# Fitting a minibinder to a uracil DNA glycosylase superfamily protein

A surface that mixes charged side chains, aromatic rings and exposed backbone poses a chemical problem: a binder must compensate polar groups for the water it displaces while fitting the shapes between them. Here that surface belongs to a uracil DNA glycosylase superfamily protein from Gammaproteobacteria, and its partner is a 69-residue minibinder.

Target sequence: MTKAASEQVTSVGYLGAARPRLALYLPHRPNGLAQLARAPSSQELVAANSNHWRKIVTLLSKVTSPDADDWRSFRDEELFLQTALCFAPALSHTALWHWIGGKDNLKRFSTLNHHAQPLPDCPTVSIDPDRHLLLTPYPDYRQLSNSVVENIRTALGQHGFYRQ

Starting binder: GPYENLTDEEFKLEFDPAEQFYLKKFKKENPKLYKKLFKKIKNAKNEEEFIGELMKFNEELDKFMLENQ

A model of the two together, with the target as the first chain:
Amino acid sequence: MTKAASEQVTSVGYLGAARPRLALYLPHRPNGLAQLARAPSSQELVAANSNHWRKIVTLLSKVTSPDADDWRSFRDEELFLQTALCFAPALSHTALWHWIGGKDNLKRFSTLNHHAQPLPDCPTVSIDPDRHLLLTPYPDYRQLSNSVVENIRTALGQHGFYRQ
Amino acid sequence: GPYENLTDEEFKLEFDPAEQFYLKKFKKENPKLYKKLFKKIKNAKNEEEFIGELMKFNEELDKFMLENQ
């Protein structure tokens, strides 16, 4: 498979690292996706869109930042070097972990087979460590409170997400 | 539907403190538009519709915030 063919497929519904540690799957595309896909930037994503997308960027950064206290630097400098946003209902073949945001969005993954189990103290979130799969409600501030984010980070950490 | 009992206090949790300041002002200055948009959110039949209506709400609030800076 040529590099050009792979990049063309991902540019339609993909924003971020080519081989991300984590891809977040969402059902709605941001404005400016074609330009952003060529030069991913959290600042430009937020600037071209409403505060809805600032909140998405914030939550993705809080969950994936290696240092929980340093998520703002991670957002600004590393986010789309380490992670990706995906808008097609198919798992990326190059992502290490897969975060499917939304119960309705999950239904769109028609070939996905998983054994995700709810987190003990956070039943709205499920994880399948064998498949590196994280299932949550759509990531908004009401559903992904600081406490929920802490539970997600604990679960990811137990499976080695933040090491190296 | 599943969001029909969503209260203003619960809805406020979707917004950070800076946004909540303008949300209060938006509700006061544009009460008919606020009620219309919030009603569409509460009438959502599922998560996908809820997020779609929330995105529309955020677009209107952002316009209001830009106009009132």
């Amino acid at each position: 498979m040529t590099k050009a063919a792979s990049e063309q497929v991902t540019s339609v519904g993909y924003l971020g690292a080519a081989r991300p540690r984590l891809a977040l799957y969402l059902p709605h595309r941001p404005n400016g996706l074609a330009q952003l896909a060529r030069a991913p930037s959290s600042q430009e994503l937020v600037a071209a869109n409403s505060n809805h997308w600032r909140k998405i960027v914030t939550l993705l950064s809080k969950v994936t930042s290696p240092d929980a206290d340093d998520w703002r630097s991670f957002r600004d400098e590393e986010l789309f070097l380490q992670t990706a946003l995906c808008f097609a209902p198919a798992l990326s073949h190059t992502a290490l972990w897969h975060w499917i945001g939304g119960k309705d969005n999950l239904k769109r993954f028609s070939t996905l087979n998983h054994h995700a189990q709810p987190l003990p103290d956070c039943p709205t979130v499920s994880i399948d460590p064998d498949r590196h799969l994280l299932l949550t409600p759509y990531p908004d501030y009401r559903q992904l409170s600081n406490s929920v984010v802490e539970n997600i980070r604990t679960a990811l950490g137990q499976h080695g997400f933040y090491r190296q | 539907g599943p969001y029909e009992n969503l209260t203003d206090e619960e809805f406020k949790l979707e917004f950070d403190p800076a946004e909540q300041f303008y949300l209060k002002k938006f509700k006061k200055e544009n009460p008919k538009l606020y009620k219309k948009l919030f009603k569409k959110i509460k009438n959502a039949k599922n998560e996908e519709e809820f997020i779609g209506e929330l995105m529309k709400f955020n677009e209107e609030l952002d316009k209001f915030m830009l106009e009132n800076q």

All structures and binding changes here are computed predictions, not measurements. Each trial modifies the reference, the best design so far, and only replacements that improve on it are carried forward.

## Glu47Val

In the event of Glu47Val, affinity will probably fall sharply. Glu47, on binder helix 4, hydrogen-bonds to the backbone of target Lys103, Asp104 and Tyr138. A valine side chain cannot make these bonds, which may be why the variant finds no reliable binding position.

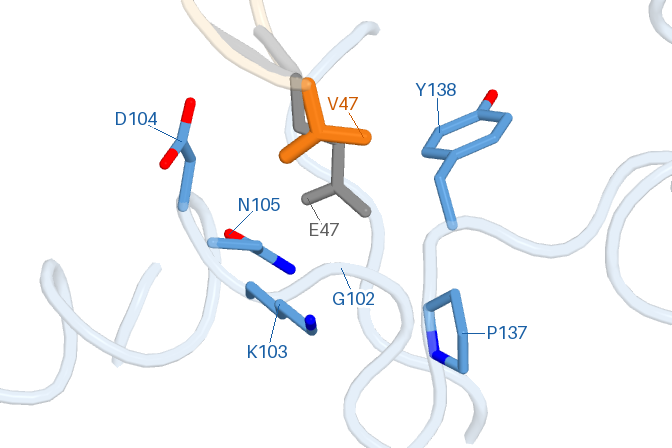
Glu47Val overlaid on the reference pose near target Lys103, Asp104 and Tyr138, with the old side chain gray, the new one orange and target residues blue. In every panel, a dashed line is a polar contact in that particular model; the text counts only contacts that most of the models share.

## Ile51Asp

Variant Ile51Asp shows a large predicted loss in affinity. Ile51, on binder helix 4, rests against target His28 and Tyr138, whereas the aspartate variant cannot be placed with confidence. Burying a charge between these rings is probably costly.

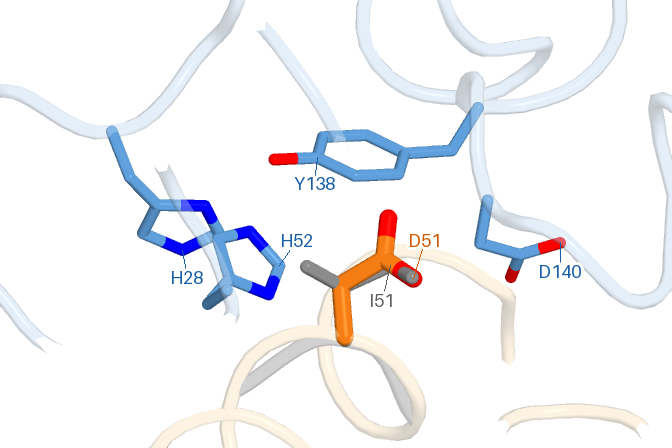
Ile51Asp overlaid on the reference pose near target His28 and Tyr138.

## Glu14Lys + Phe50Tyr + Asp62Ser

Were the binder to take on Glu14Lys + Phe50Tyr + Asp62Ser, much weaker binding would be expected. On helix 1, Lys14 forfeits glutamate's salt bridge to target Arg142 and only grazes target Lys55. On helix 4, Tyr50 makes no lasting contact, and Ser62 loses the hydrogen bonds to target Asn51. Repulsion between positive charges is plausible, but no replacement is tested alone.

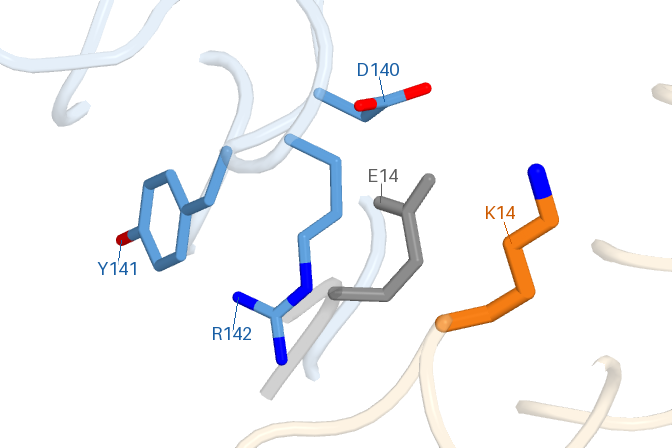
Glu14Lys beside target Asp140, Tyr141 and Arg142.

## Glu47Val + Phe50Ala + Asn58Gly

With Glu47Val + Phe50Ala + Asn58Gly, affinity will probably drop steeply. In the reference, Phe50 brushes target Asp140 and Arg142, and Asn58 lies against target His52. The variant has no dependable pose, but Glu47Val does that alone, so the other effects remain hidden.

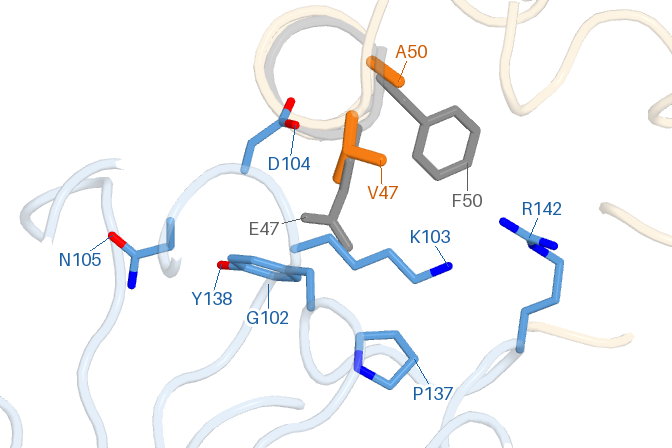
Glu47Val + Phe50Ala overlaid on the reference pose near target Asp104, Tyr138 and Arg142.

## Glu48Ile

Variant Glu48Ile, modelled against the target, gains affinity and becomes the reference. Glu48, on helix 4, forms a salt bridge with target Arg108 but sits near the like charge of target Asp104. Isoleucine packs against both and against target Pro27, while its backbone bonds to target His28. Less repulsion and added packing apparently outweigh the lost bridge.

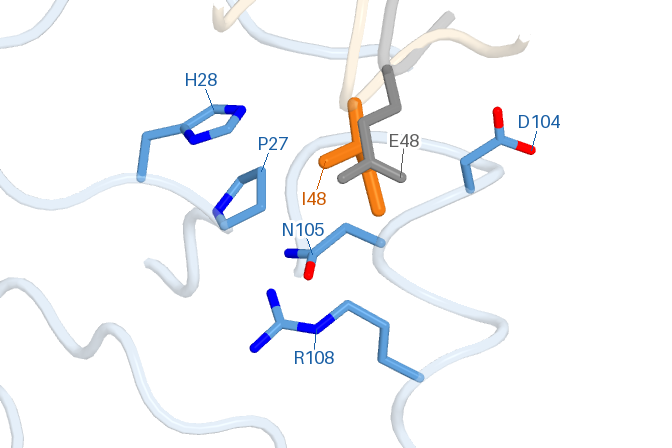
Glu48Ile among target Pro27, His28, Asp104 and Arg108.

## Asp16Glu + Glu47Pro + Ile51Glu

Were the binder to adopt Asp16Glu + Glu47Pro + Ile51Glu, the predicted result would be a severe loss of binding. No convincing complex forms. The replacements lengthen the acid paired with target Arg54, remove the one that grips the target backbone, and put a charge where isoleucine meets target His28 and Tyr138. Any could contribute.

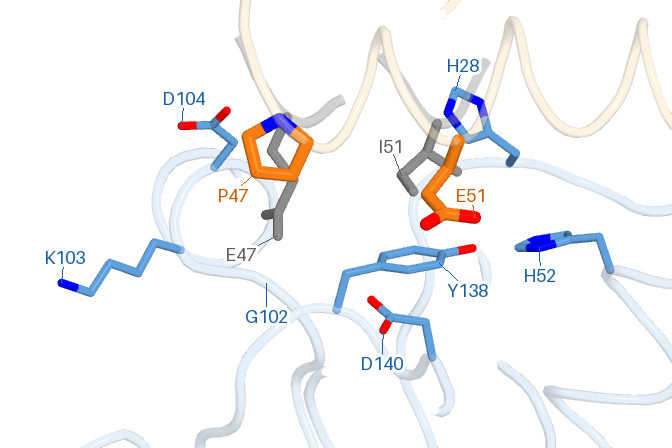
Glu47Pro + Ile51Glu near target His28, Asp104 and Tyr138.

## Asp16Asn

In the event of Asp16Asn, affinity will probably decrease greatly. Asp16, in a binder loop, forms a salt bridge with target Arg54, while asparagine merely skims target Asn51. Since the two side chains are similar in size, the charge seems to be what matters.

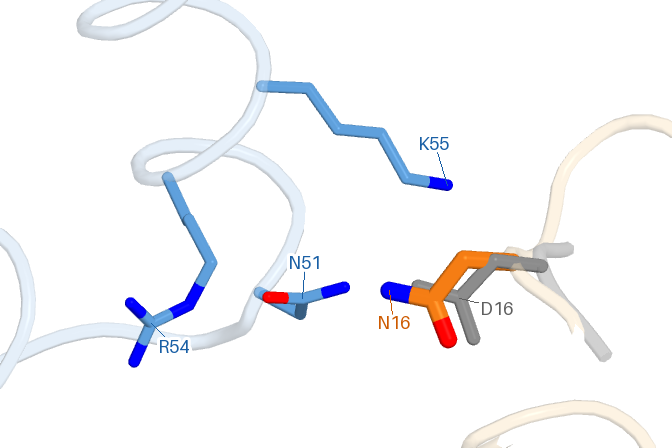
Asp16Asn beside target Asn51, Arg54 and Lys55.

## Ile48Thr + Ile51Thr + Asp62Gly

Variant Ile48Thr + Ile51Thr + Asp62Gly gives a computed gain in affinity and is the new reference. Thr48 retains the contacts with target Pro27 and His28. Thr51 stays against target Tyr138 and adds a hydrogen bond to His28, while Gly62 lets go of target Ser50 and Asn51. Binder Glu19 also regains a salt bridge to target Arg54. A small, neutral hydroxyl plausibly suits the histidine, though the gain belongs to the whole set.

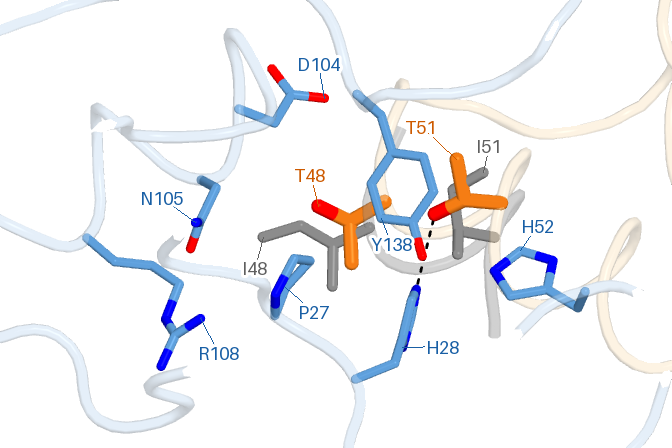
Ile48Thr + Ile51Thr beside target Pro27, His28 and Tyr138.

## Leu13Lys + Thr51Tyr + Asn58Asp

Taking on Leu13Lys + Thr51Tyr + Asn58Asp would greatly weaken predicted binding. Lys13, on helix 1, loses most of leucine's contact with the similarly positive target Arg142. Bulky Tyr51 reaches target Asp140 but lacks the bond to His28, and Asp58 leaves target His52 and Lys55 for Ser50. These effects cannot be separated.

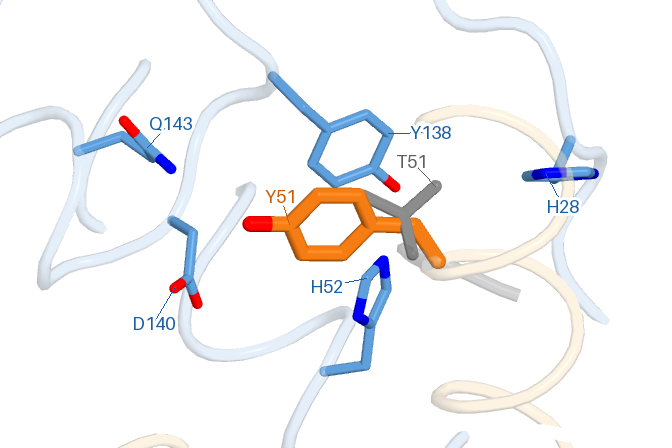
Thr51Tyr among target His28, Tyr138 and Asp140.

## Glu14Tyr + Asn58Ser + Gly62Asp

With Glu14Tyr + Asn58Ser + Gly62Asp, affinity will probably increase, and all three enter the reference. Tyr14 lies against target Asp140 and Arg142, giving up a salt bridge but no longer setting acid beside acid. Ser58 hydrogen-bonds to target Ser50 and the His52 backbone, and Asp62 restores the bonds to target Asn51. Binder Glu10 now supplies a salt bridge to Arg142.

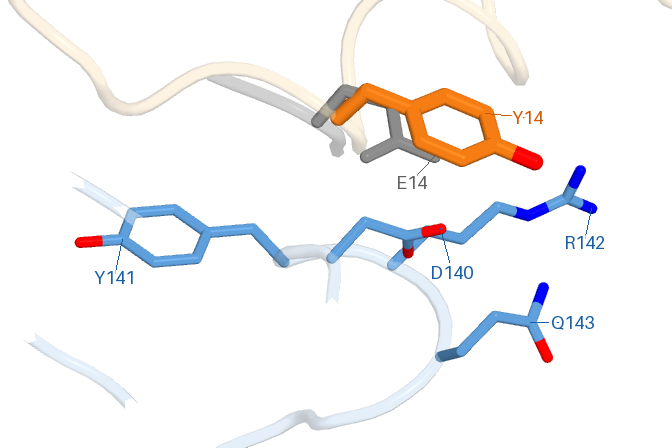
Glu14Tyr beside target Asp140 and Arg142.

## Leu13Val + Asp16Leu + Glu19Leu

Variant Leu13Val + Asp16Leu + Glu19Leu suffers a large predicted loss in affinity, and its placement is uncertain. Valine shortens the side chain facing target Arg142. The leucines cannot form the salt bridges from Asp16 to target Arg54, or from Glu19, on helix 2, to target Arg54 and Lys55. Leaving this basic patch unpaired is a likely cause, consistent with Asp16Asn.

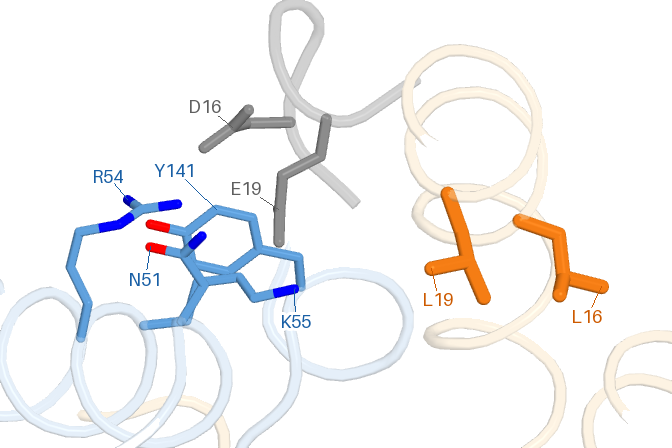
Asp16Leu + Glu19Leu overlaid on the reference pose near target Arg54 and Lys55.

## Leu13Glu + Glu19Asn + Glu47Lys

Were the binder to carry Leu13Glu + Glu19Asn + Glu47Lys, the expected result would be far weaker binding. No trustworthy pose emerges. Glu13 replaces a nonpolar contact with target Arg142, Asn19 lacks the charge for the basic patch, and the Lys47 side chain cannot accept hydrogen bonds from the target backbone. Their shares of the loss are unknown.

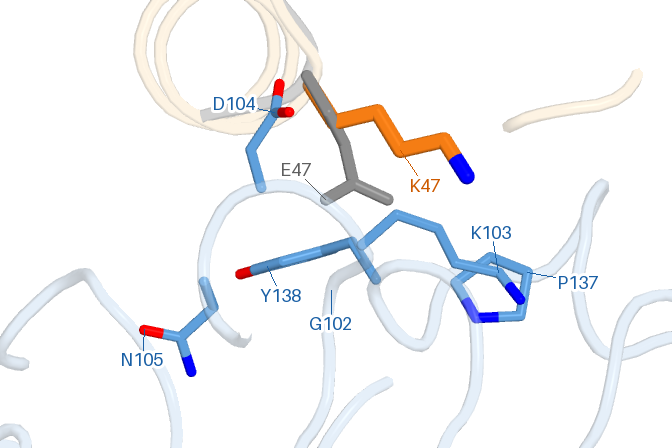
Glu47Lys overlaid on the reference pose near target Lys103, Asp104 and Tyr138.

## Phe11Leu + Tyr14Phe + Asp62Gln

In the event of Phe11Leu + Tyr14Phe + Asp62Gln, affinity will probably fall sharply. Binder position 11 has no stable target contact before or after, Phe14 keeps tyrosine's contacts, and Gln62 loses its hold on the target Asn51 side chain while still bonding to its backbone. These modest changes do not explain so large a loss.

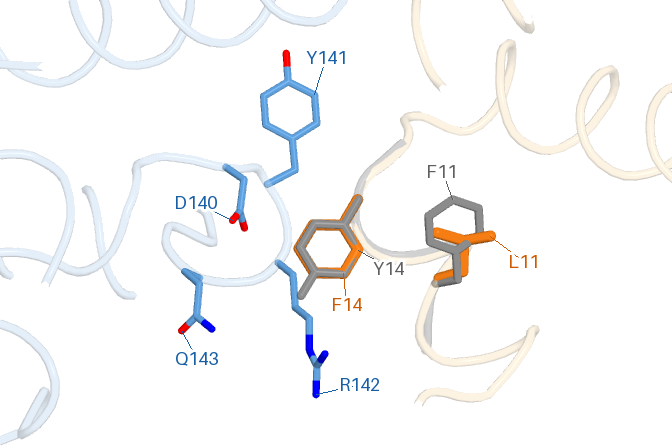
Phe11Leu + Tyr14Phe with target Asp140 and Arg142.

## Glu47Asp + Thr48Met + Ser58Asp

Variant Glu47Asp + Thr48Met + Ser58Asp shows essentially no change in computed affinity, so the reference stands. The shorter Asp47 still bonds to the backbone of target Lys103 and Asp104 but misses Tyr138. Met48 adds packing against target Asp104, Asn105 and Arg108, and Asp58 trades the bond to target Ser50 for a salt bridge with target Lys55. Gains and losses may cancel.

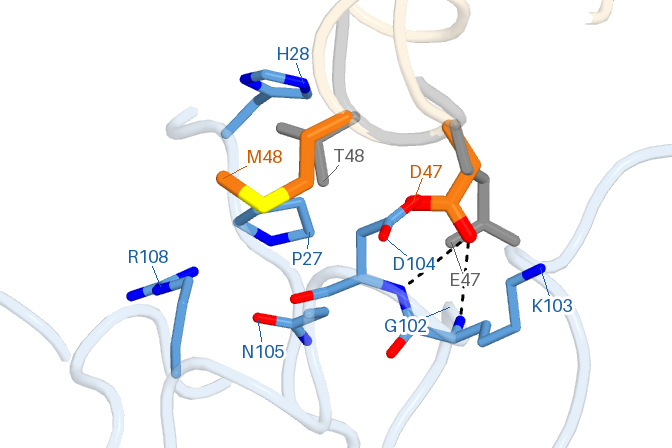
Glu47Asp + Thr48Met near target Pro27, Lys103, Asp104 and Arg108.

## Tyr14Glu

Were the binder to revert through Tyr14Glu, predicted binding would weaken greatly. Glutamate forms salt bridges with target Lys55 and Arg142, but returns a negative charge beside target Asp140. Meanwhile, binder Glu10 loses its bridge to Arg142, and binder Glu19 its bridge to Lys55. This single replacement supports tyrosine, probably because the ring packs without repelling the aspartate or competing with neighbouring acids.

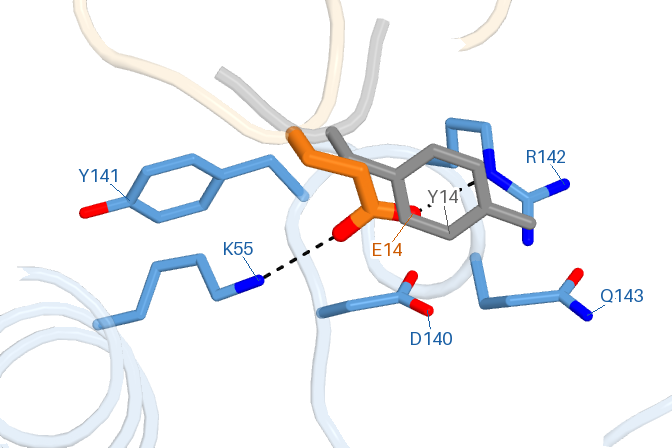
Tyr14Glu among target Lys55, Asp140 and Arg142.

## Leu13Trp

With Leu13Trp, affinity will probably stay put, and leucine is kept. Both residues lie against target Arg142, and tryptophan adds a hydrogen bond between the two backbones. The position seems to tolerate bulk without rewarding it.

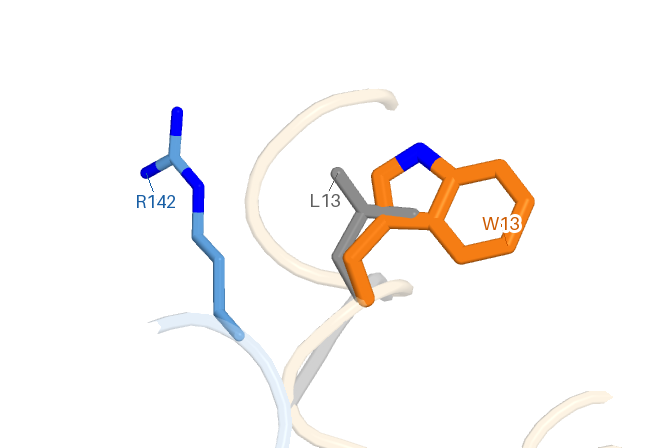
Leu13Trp beside target Arg142.

## What the target asks of a binder

The best design carries Glu14Tyr + Glu48Thr + Ile51Thr + Asn58Ser and is predicted to bind far better than the start, with a confidently modelled interface.

Final binder: GPYENLTDEEFKLYFDPAEQFYLKKFKKENPKLYKKLFKKIKNAKNETEFTGELMKFSEELDKFMLENQ

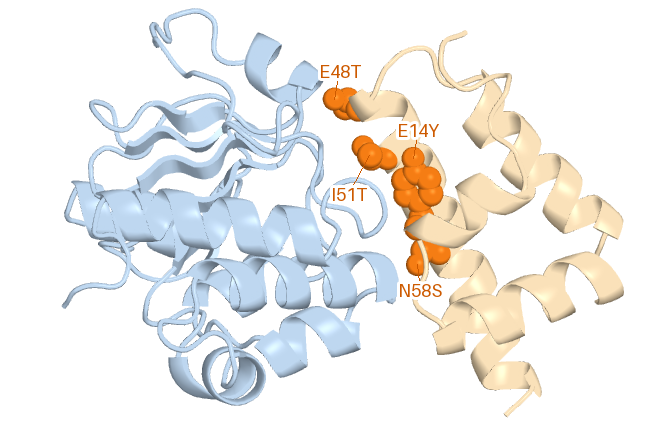
The final complex, with the target pale blue, the binder pale orange and side chains that differ from the start as orange spheres.

The predictions favor acids at binder positions 16 and 19, facing target Arg54 and Lys55, and at 47, facing the target backbone at Lys103 and Asp104. Near the target's Asp140 and Asp104 side chains, they prefer neutral residues at 14 and 48: tyrosine at the first, and threonine or isoleucine at the second. Position 51 suits a compact, uncharged residue such as threonine against target His28 and Tyr138.

In support, binder Glu10 and Leu13 engage target Arg142, binder Met55 packs against target His28, His52 and Trp53, and binder Ser58 and Asp62 hydrogen-bond along target Ser50 to His52, although no trial isolates their benefit. The predictions argue against neutralizing the acids at 16, 19 or 47, placing a charge at 14, or putting a charge or a large ring at 51, with the cautions about 19 and the ring resting on combined replacements.